# Side-chain swaps in a nanobody against a bacterial pseudouridine synthase

The target is a bacterial pseudouridine synthase: MARYRYLLFHKPHNVLCQFSDGTADDRGPSPSPDSDQQNPRPTLQDYIPVKSVYPVGRLDRDSEGLLLLTNHGQVQHRIIHPRFGHSRTYWVQVEGIPDAAALAQLQRGVTIKDYRTKPAQVHRLDREPDLPPRTPPIRFRKAIPTCWLALTLQEGRNRQVRRMTAAVGFPTLRLVRVALELHSLRPPLRLTLEGLQPGQWRDLTVSEQQRLVSQVFGSHRP

The starting nanobody, numbered sequentially rather than by an antibody scheme, is: QVQLVESGGGLVQAGGSLRLSCAASGFTSNIDFVAWFRRAPGKEREFVAAIFWYNGNTFYTDSVKGRFTISRDHAKNTVSLQMNSLRPEDTAVYYCAAQEDGGDYRDEGEYDYWGQGTRVTVSA

Structure prediction before any mutation:
């Protein structure tokens, strides 16, 4: 039996990207024992029964989409660290319709906090993407149109897509990570949400596992 | 802790100018937007203007574009709102607000810290 597990999960909106072991522990005003009276927040434990797996790169609680989980620490590290060049594609619904100048800023990089984002692939989608409705729905403002962008990043700083679109004047209403692409070897491996509804998970197939391991460790030049 | 203190409100005749200031202390490394909101008598609080702290990009509600200018001073941790060509409908309590998480700059529910407000009255 394989000792390692590799899962894909379609994280729903408003699910905390951690297992509830309670020891993210600091603190702050740690929830009281009666946190059910304070609308307790779902976590990965509510959806994934497989033990001892961890997220490969996190998603914000208010983000949706593709999450890889594994108990293989070297795979986790090599996928997360930007030097390995792996990419993530997001579909993001923004308020307003970005003009060419705003798209160009996103593509070249934007200053957020003390960091200038790396170059990214950014374009508007021609039509509304095929995604299940979000629950709860995004806010609606009759006078302001929305549109969908596709962003492909080789990094994932805290709330980065949300900060990028906000910085250029087009706030994020909905954010869905739709793909993880590993391209150390050709052809690249692209993992997607295909076959996964929100809240569903699966193991990688044997073929996907072999390709993932090859992409992560088989590179001649990392 | 982040604290915001507004100043510069007052009474002014229509067509006049006024400059509001928001002094900030205790900024965390995560402050993204600083904004002005206003609440007119009998109305809900509405967005006026915002500035993205790090790159200086500015955003305005349509009714104030070309008349109001938001600016920031990193050295003094202040944000200012220069209000020109004032109209009676600009009469309101003006609030400074700050947001940590790169959210919607127009949505008051996305702002974590608020000042107490400064009153602006524009007479006809």
């Amino acid at each position: 039996m394989a000792r390692y597990r590799y899962l894909l999960f379609h994280k729903p909106h408003n699910v905390l990207c951690q297992f509830s072991d309670g020891t993210a522990d600091d603190r702050g005003p740690s929830p009281s024992p009666d946190s059910d009276q304070q609308n307790p927040r779902p976590t990965l434990q509510d959806y994934i029964p497989v033990k001892s797996v961890y997220p490969v790169g996190r998603l914000d609680r208010d983000s949706e989409g593709l999450l890889l989980l594994t108990n293989h620490g070297q795979v986790q590290h090599r996928i997360i660290h930007p030097r390995f060049g792996h990419s993530r594609t997001y579909w993001v619904q923004v308020e307003g319709i970005p003009d060419a100048a705003a798209l160009a800023q996103l593509q070249r990089g934007v200053t957020i906090k003390d960091y200038r984002t790396k170059p990214a692939q950014v374009h508007r989608l021609d039509r509304e993407p095929d995604l299940p409705p979000r629950t709860p729905p995004i806010r609606f403002r009759k006078a302001i149109p929305t549109c969908w962008l596709a962003l492909t990043l080789q990094e994932g700083r805290n709330r980065q897509v949300r900060r990028m679109t906000a910085a250029v004047g087009f706030p994020t209403l909905r954010l869905v990570r739709v793909a993880l692409e590993l391209h150390s070897l050709r052809p690249p491996l692209r993992l997607t949400l295909e076959g996964l509804q929100p809240g569903q998970w699966r193991d990688l197939t044997v073929s996907e596992q072999q390709r993932l391991v090859s992409q992560v460790f088989g590179s001649h030049r990392p | 802790q982040v604290q915001l203190v507004e100043s510069g409100g007052g009474l002014v005749q229509a067509g006049g100018s006024l400059r509001l200031s928001c002094a900030a202390s205790g900024f965390t490394s995560n402050i993204d937007f600083v904004a002005w909101f206003r609440r007119a008598p009998g109305k809900e609080r509405e967005f006026v203007a915002a500035i993205f702290w790090y790159n200086g990009n500015t955003f305005y509600t349509d009714s104030v574009k070309g008349r109001f200018t938001i600016s920031r001073d990193h050295a003094k941790n202040t944000v200012s709102l220069q209000m020109n060509s004032l109209r009676p409908e600009d009469t309101a309590v003006y609030y400074c607000a700050a947001q940590e998480d790169g959210g919607d700059y127009r949505d008051e529910g996305e702002y974590d810290y608020w000042g107490q407000g400064t009153r602006v009255t524009v007479s006809a």

Every structure and binding outcome described here comes from computation, and none from experiment.

## Tyr54Glu

Tyr54Glu against the starting design, which is the first template: the predicted advantage goes to the template. Tyr54, in the binder's CDR2, rests against target Lys113. Glutamate could in principle pair with that lysine, but the variant cannot be placed reliably on the target. A broad ring along the lysine's hydrocarbon stem may matter more than an opposite charge.

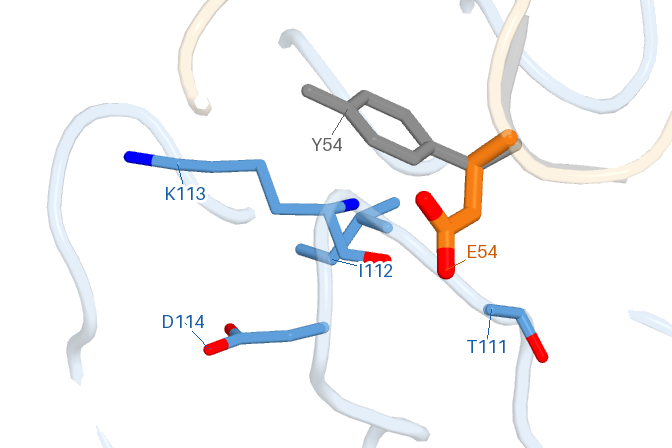
Tyr54Glu laid onto the template's pose, with the old side chain in gray, the new one in orange, and target Thr111, Ile112, Lys113 and Asp114 in blue. Only one of the repeated predictions is pictured each time, with dashes for its possible hydrogen bonds; only those that persist from model to model count as bonds in the text.

## Asn30His

Versus the template, Asn30His is predicted to bind about equally well. Asn30 in CDR1 hydrogen-bonds to target Lys113, whereas histidine only grazes Lys113 and Arg163. A salt bridge from binder Asp104 to target Arg139 also disappears. Neither interaction seems decisive here, and the template keeps Asn30.

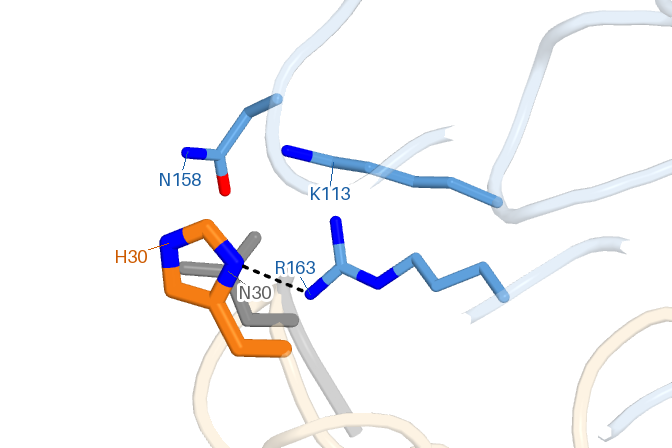
Asn30His beside target Lys113, Asn158 and Arg163.

## Phe52Asn

The Phe52Asn variant is modelled to engage the target less strongly than the template does. Phe52 in CDR2 covers the nonpolar side chains of target Ile112 and Ala167. With asparagine, no dependable binding mode emerges, plausibly because a small polar amide cannot replace the ring's hydrophobic surface.

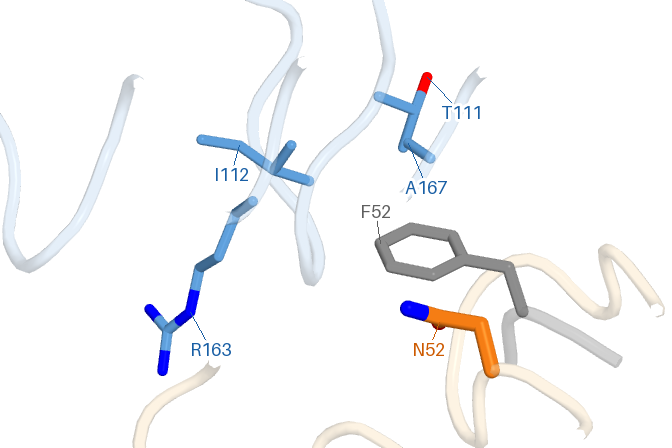
Phe52Asn with target Thr111, Ile112, Arg163 and Ala167.

## Phe52Lys

All told, the Phe52Lys variant is expected to bind more weakly than the template. Its position on the target is uncertain. Lysine is long enough to replace the ring, but would bring a charge to target Ile112 and Ala167, near the positive Arg163. Both replacements suggest that this site prefers a nonpolar partner, and Phe52 stays.

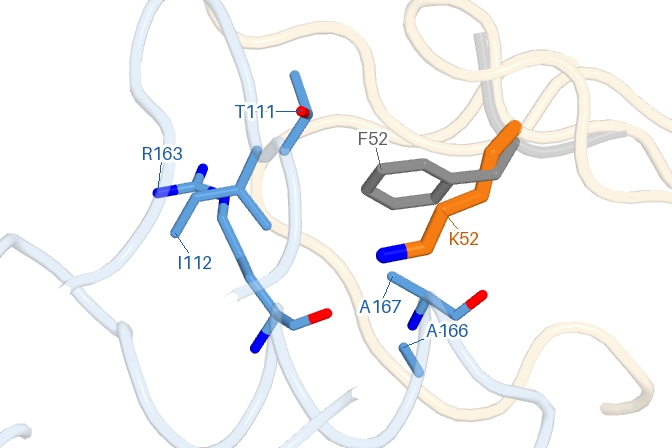
Phe52Lys overlaid on the template's pose, near target Ile112, Arg163, Ala166 and Ala167.

## Phe59Ile

Phe59Ile appears detrimental to predicted binding. In the template, Phe59 of CDR2 lies over target Val168 and Gly169, while the variant finds no convincing arrangement. Isoleucine is also hydrophobic, so shape is the likelier issue: a flat ring can cover the backbone exposed at a glycine, which a shorter, branched chain may not reach.

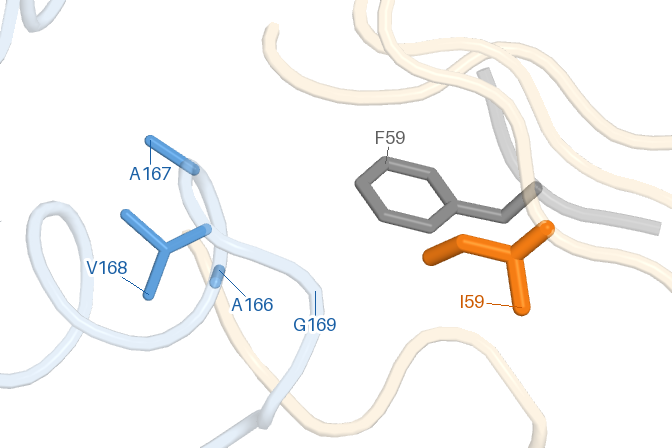
Phe59Ile alongside target Ala166, Ala167, Val168 and Gly169.

## Asp32Ser

Asp32Ser against the template: the computed advantage lies with the template. Asp32 in CDR1 sits against target Arg163 and forms a salt bridge with it. Serine is shorter and neutral, so it cannot supply that pairing, which may be why the variant has no well-defined placement.

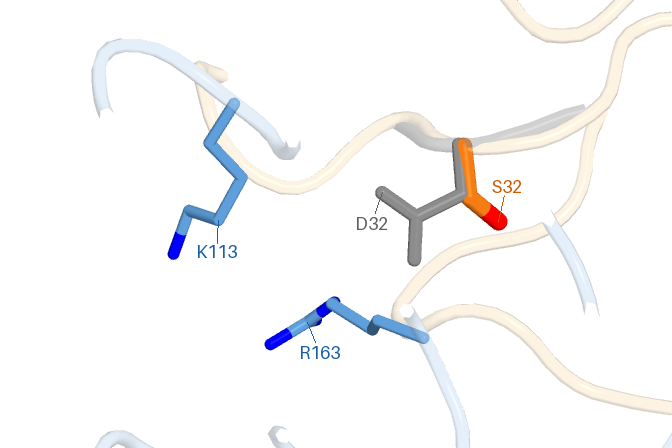
Asp32Ser superimposed on the template's pose, with target Lys113 and Arg163.

## Gly102Trp

Versus the template, Gly102Trp binds about as well in the prediction. Gly102 in CDR3 only brushes the target. Tryptophan lies against target Arg159, Arg162, Arg163 and Thr172, and its backbone hydrogen-bonds to Arg159.

The binder also shifts. Its Phe52 exchanges target Ile112 for Ala166, and its Phe59 loses target Val168, while its Asn55 and Asn57 gain hydrogen bonds to the target backbone. The gains and losses may cancel, showing that added contact need not improve a design. Gly102 is retained.

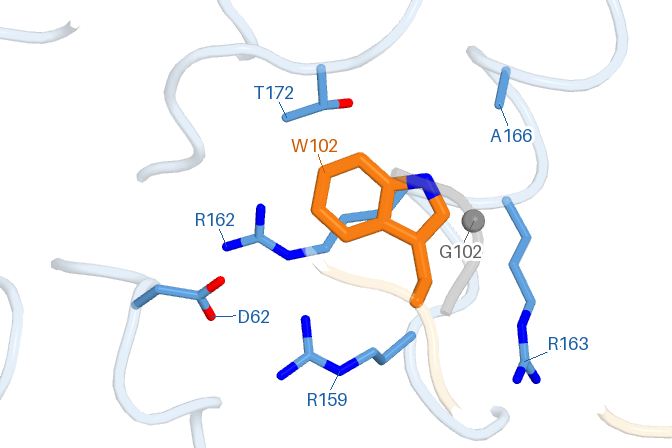
Gly102Trp among target Arg159, Arg162, Arg163, Ala166 and Thr172.

## Asn57Asp

The Asn57Asp variant is predicted to engage the target less strongly than the template does. Asn57 in CDR2 hydrogen-bonds to the backbone of target Ala167, and the variant yields no trustworthy complex. Aspartate has nearly the same shape, but its charged side chain cannot donate a hydrogen bond. If the partner is the backbone carbonyl, the swap turns an attraction into a repulsion.

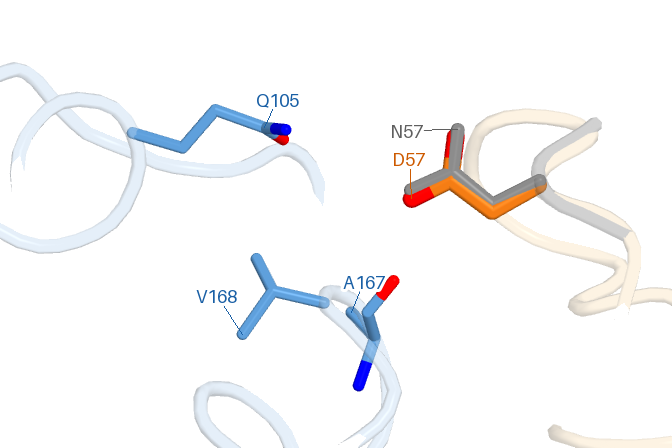
Asn57Asp laid onto the template's pose, near target Gln105, Ala167 and Val168.

## Asn55Tyr

Overall, the Asn55Tyr variant is computed to bind more weakly than the template. Asn55 in CDR2 makes only glancing contact with target Val110, Thr111 and Ala167. Such light contact need not mean there is room to fill. With tyrosine the binding geometry is unresolved, perhaps because the ring crowds the target or disturbs the loop.

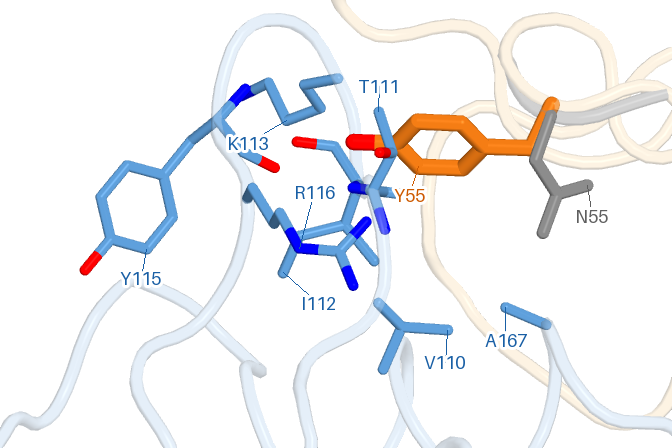
Asn55Tyr overlaid on the template's pose, with target Val110, Thr111, Tyr115 and Ala167.

## Asn55Trp

Asn55Trp appears harmful to modelled binding relative to the template. A still larger ring replaces the small amide near target Val110, Thr111 and Ala167, and again the binder cannot be positioned with confidence. The two swaps together suggest that this position tolerates aromatic bulk poorly, and Asn55 remains.

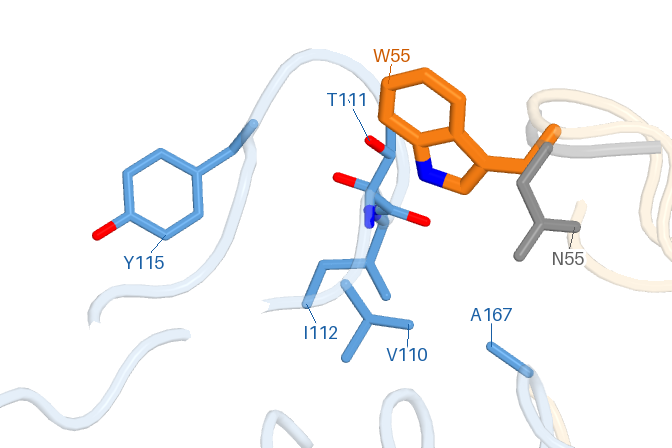
Asn55Trp superimposed on the template's pose, with target Val110, Thr111, Ile112 and Ala167.

## Asp104Arg

Asp104Arg against the template: a large predicted advantage to the variant. Asp104 in CDR3 touches target Pro171 and forms salt bridges with Arg139 and Arg141, but it also sits close to the negative Glu95. Arginine removes that repulsion, hydrogen-bonds to the backbone of target Arg139 and reaches Leu173, although its own charge now lies near that of Arg139.

Other contacts adjust. Binder Asp107 gains a salt bridge with target Arg139, and binder Arg106 is no longer close to the like charge of target Arg141. In CDR2, Phe52 gains contact with target Ala166, and Asn55 bonds to the backbone of target Ala167. The benefit probably reflects a better arrangement of charges across CDR3. This variant becomes the template.

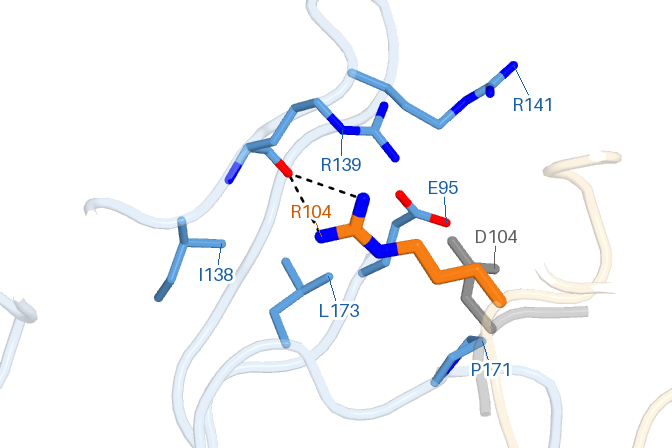
Asp104Arg with target Glu95, Arg139, Arg141, Pro171 and Leu173.

## Phe33Leu

Versus the new template, Phe33Leu is predicted to bind far worse. Phe33 in CDR1 presses against target Ala166, whereas leucine keeps no consistent contact. The hydrogen bond from binder Asn55 to target Ala167 is also lost, and a new one from the backbone of binder Glu100 to target Arg163 evidently does not compensate. The ring may be needed both to reach the small alanine and to support neighbouring CDR2.

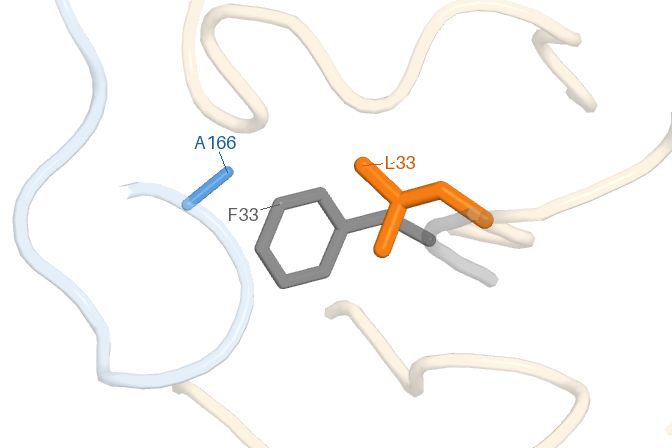
Phe33Leu beside target Ala166.

## Phe52Asn

With Arg104 present, the Phe52Asn variant is modelled to engage the target far less strongly than the template does. Binder Phe52 now rests on target Ala166 and Ala167, and asparagine again leaves the complex without a reliable geometry. The altered charges in CDR3 apparently cannot substitute for this hydrophobic contact, so Phe52 is kept.

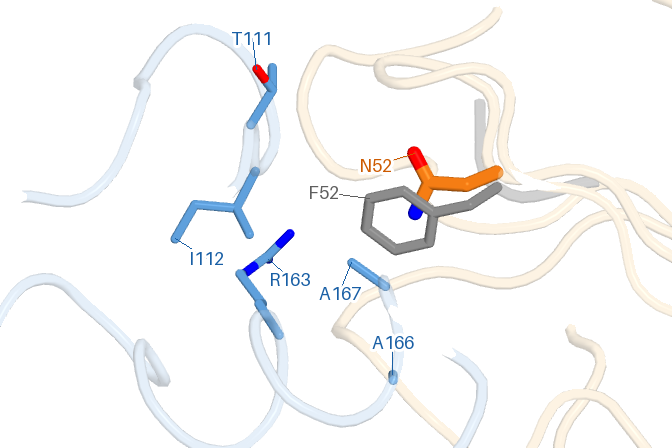
Phe52Asn near target Ile112, Arg163, Ala166 and Ala167.

## Tyr54Trp

All told, the Tyr54Trp variant is expected to bind more strongly than the template. Tyrosine at this CDR2 position leans on target Lys113, and tryptophan keeps that contact while extending to Ile112. Together with the glutamate result, this suggests that the site rewards a broad nonpolar surface. Trp54 joins Arg104 in the template.

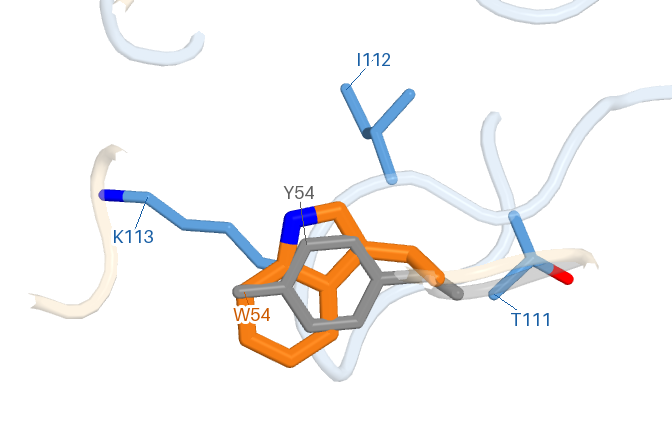
Tyr54Trp alongside target Thr111, Ile112 and Lys113.

## Ser29Asp

Ser29Asp appears inconsequential for predicted binding. Serine and aspartate at this CDR1 position both lie against target Lys113, and the variant adds a hydrogen bond from its backbone to target Arg163. The new carboxylate forms no salt bridge, which may explain why an acid gains little beside these basic residues. The template retains Ser29.

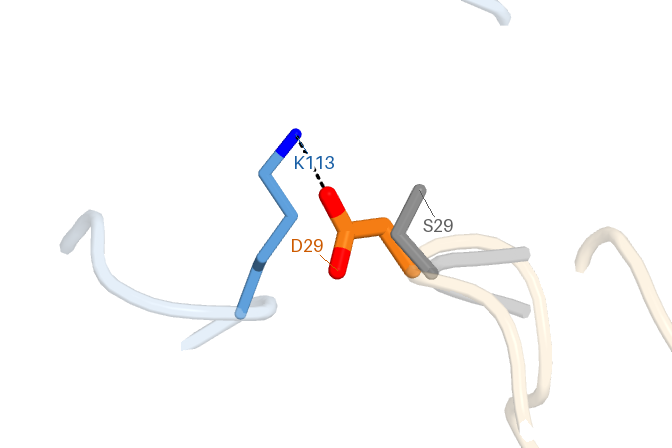
Ser29Asp next to target Lys113.

## Arg104Asp

Arg104Asp against the template: the predicted advantage stays with the template. There, binder Arg104 forms a salt bridge with target Glu95, besides contacting Leu173 and the Arg139 backbone. Aspartate gives these up, touches target Pro171 and pairs with Arg141, but again faces the like charge of Glu95. Binder Asp107 also loses its own bridge to target Arg141. The reversal supports the inference that Glu95 sets the charge preferred here, and Arg104 stays.

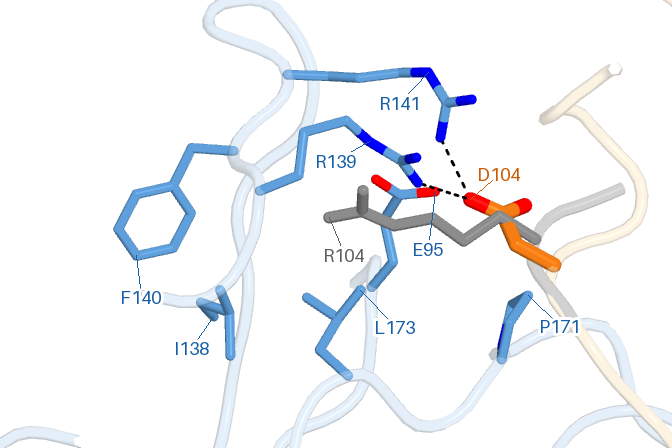
Arg104Asp with target Glu95, Arg139, Arg141, Pro171 and Leu173.

## The resulting design

The best design overall is Tyr54Trp/Asp104Arg, which is predicted to bind far better than the starting nanobody, with moderate confidence in the modelled interface.

Its sequence is: QVQLVESGGGLVQAGGSLRLSCAASGFTSNIDFVAWFRRAPGKEREFVAAIFWWNGNTFYTDSVKGRFTISRDHAKNTVSLQMNSLRPEDTAVYYCAAQEDGGRYRDEGEYDYWGQGTRVTVSA

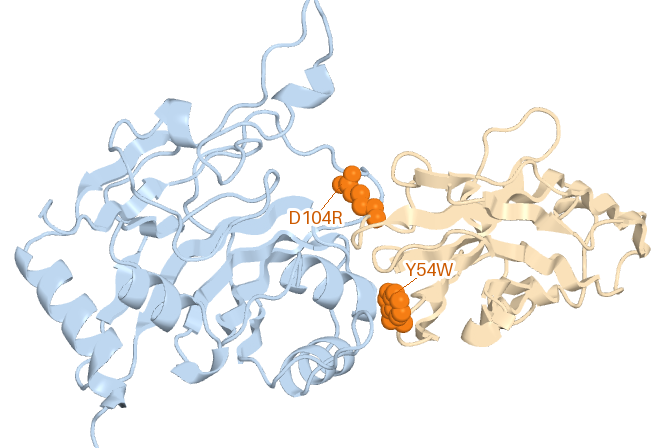
The whole complex, with the target in pale blue, the binder in pale orange, and the side chains of Tyr54Trp/Asp104Arg as orange spheres.

## What the target wants from a binder

The predictions favor aromatic side chains over two parts of the target. Binder Phe33, Phe52 and Phe59 cover the stretch from target Ala166 to Gly169, while a large ring at binder position 54 spans target Ile112 and Lys113. Nearby, the small neutral amides of binder Asn55 and Asn57 hydrogen-bond to the backbone of target Ala167.

They also favor charges matched to individual neighbours. Binder Asp32 pairs with target Arg163, and binder Asp107 with target Arg139 and Arg141. Despite the many arginines on this surface, position 104 does better as arginine than as aspartate, joining binder Arg106 at target Glu95. The roles of Arg106 and Asp107 rest on modelled contacts alone, since neither is varied.

The predictions disfavor polar or charged replacements at binder position 52, smaller aliphatic side chains at 33 and 59, acids at 54, 57 and 104, large rings at 55, and loss of the acid at 32. The swaps at 29, 30 and 102 are tolerated but bring no clear predicted gain.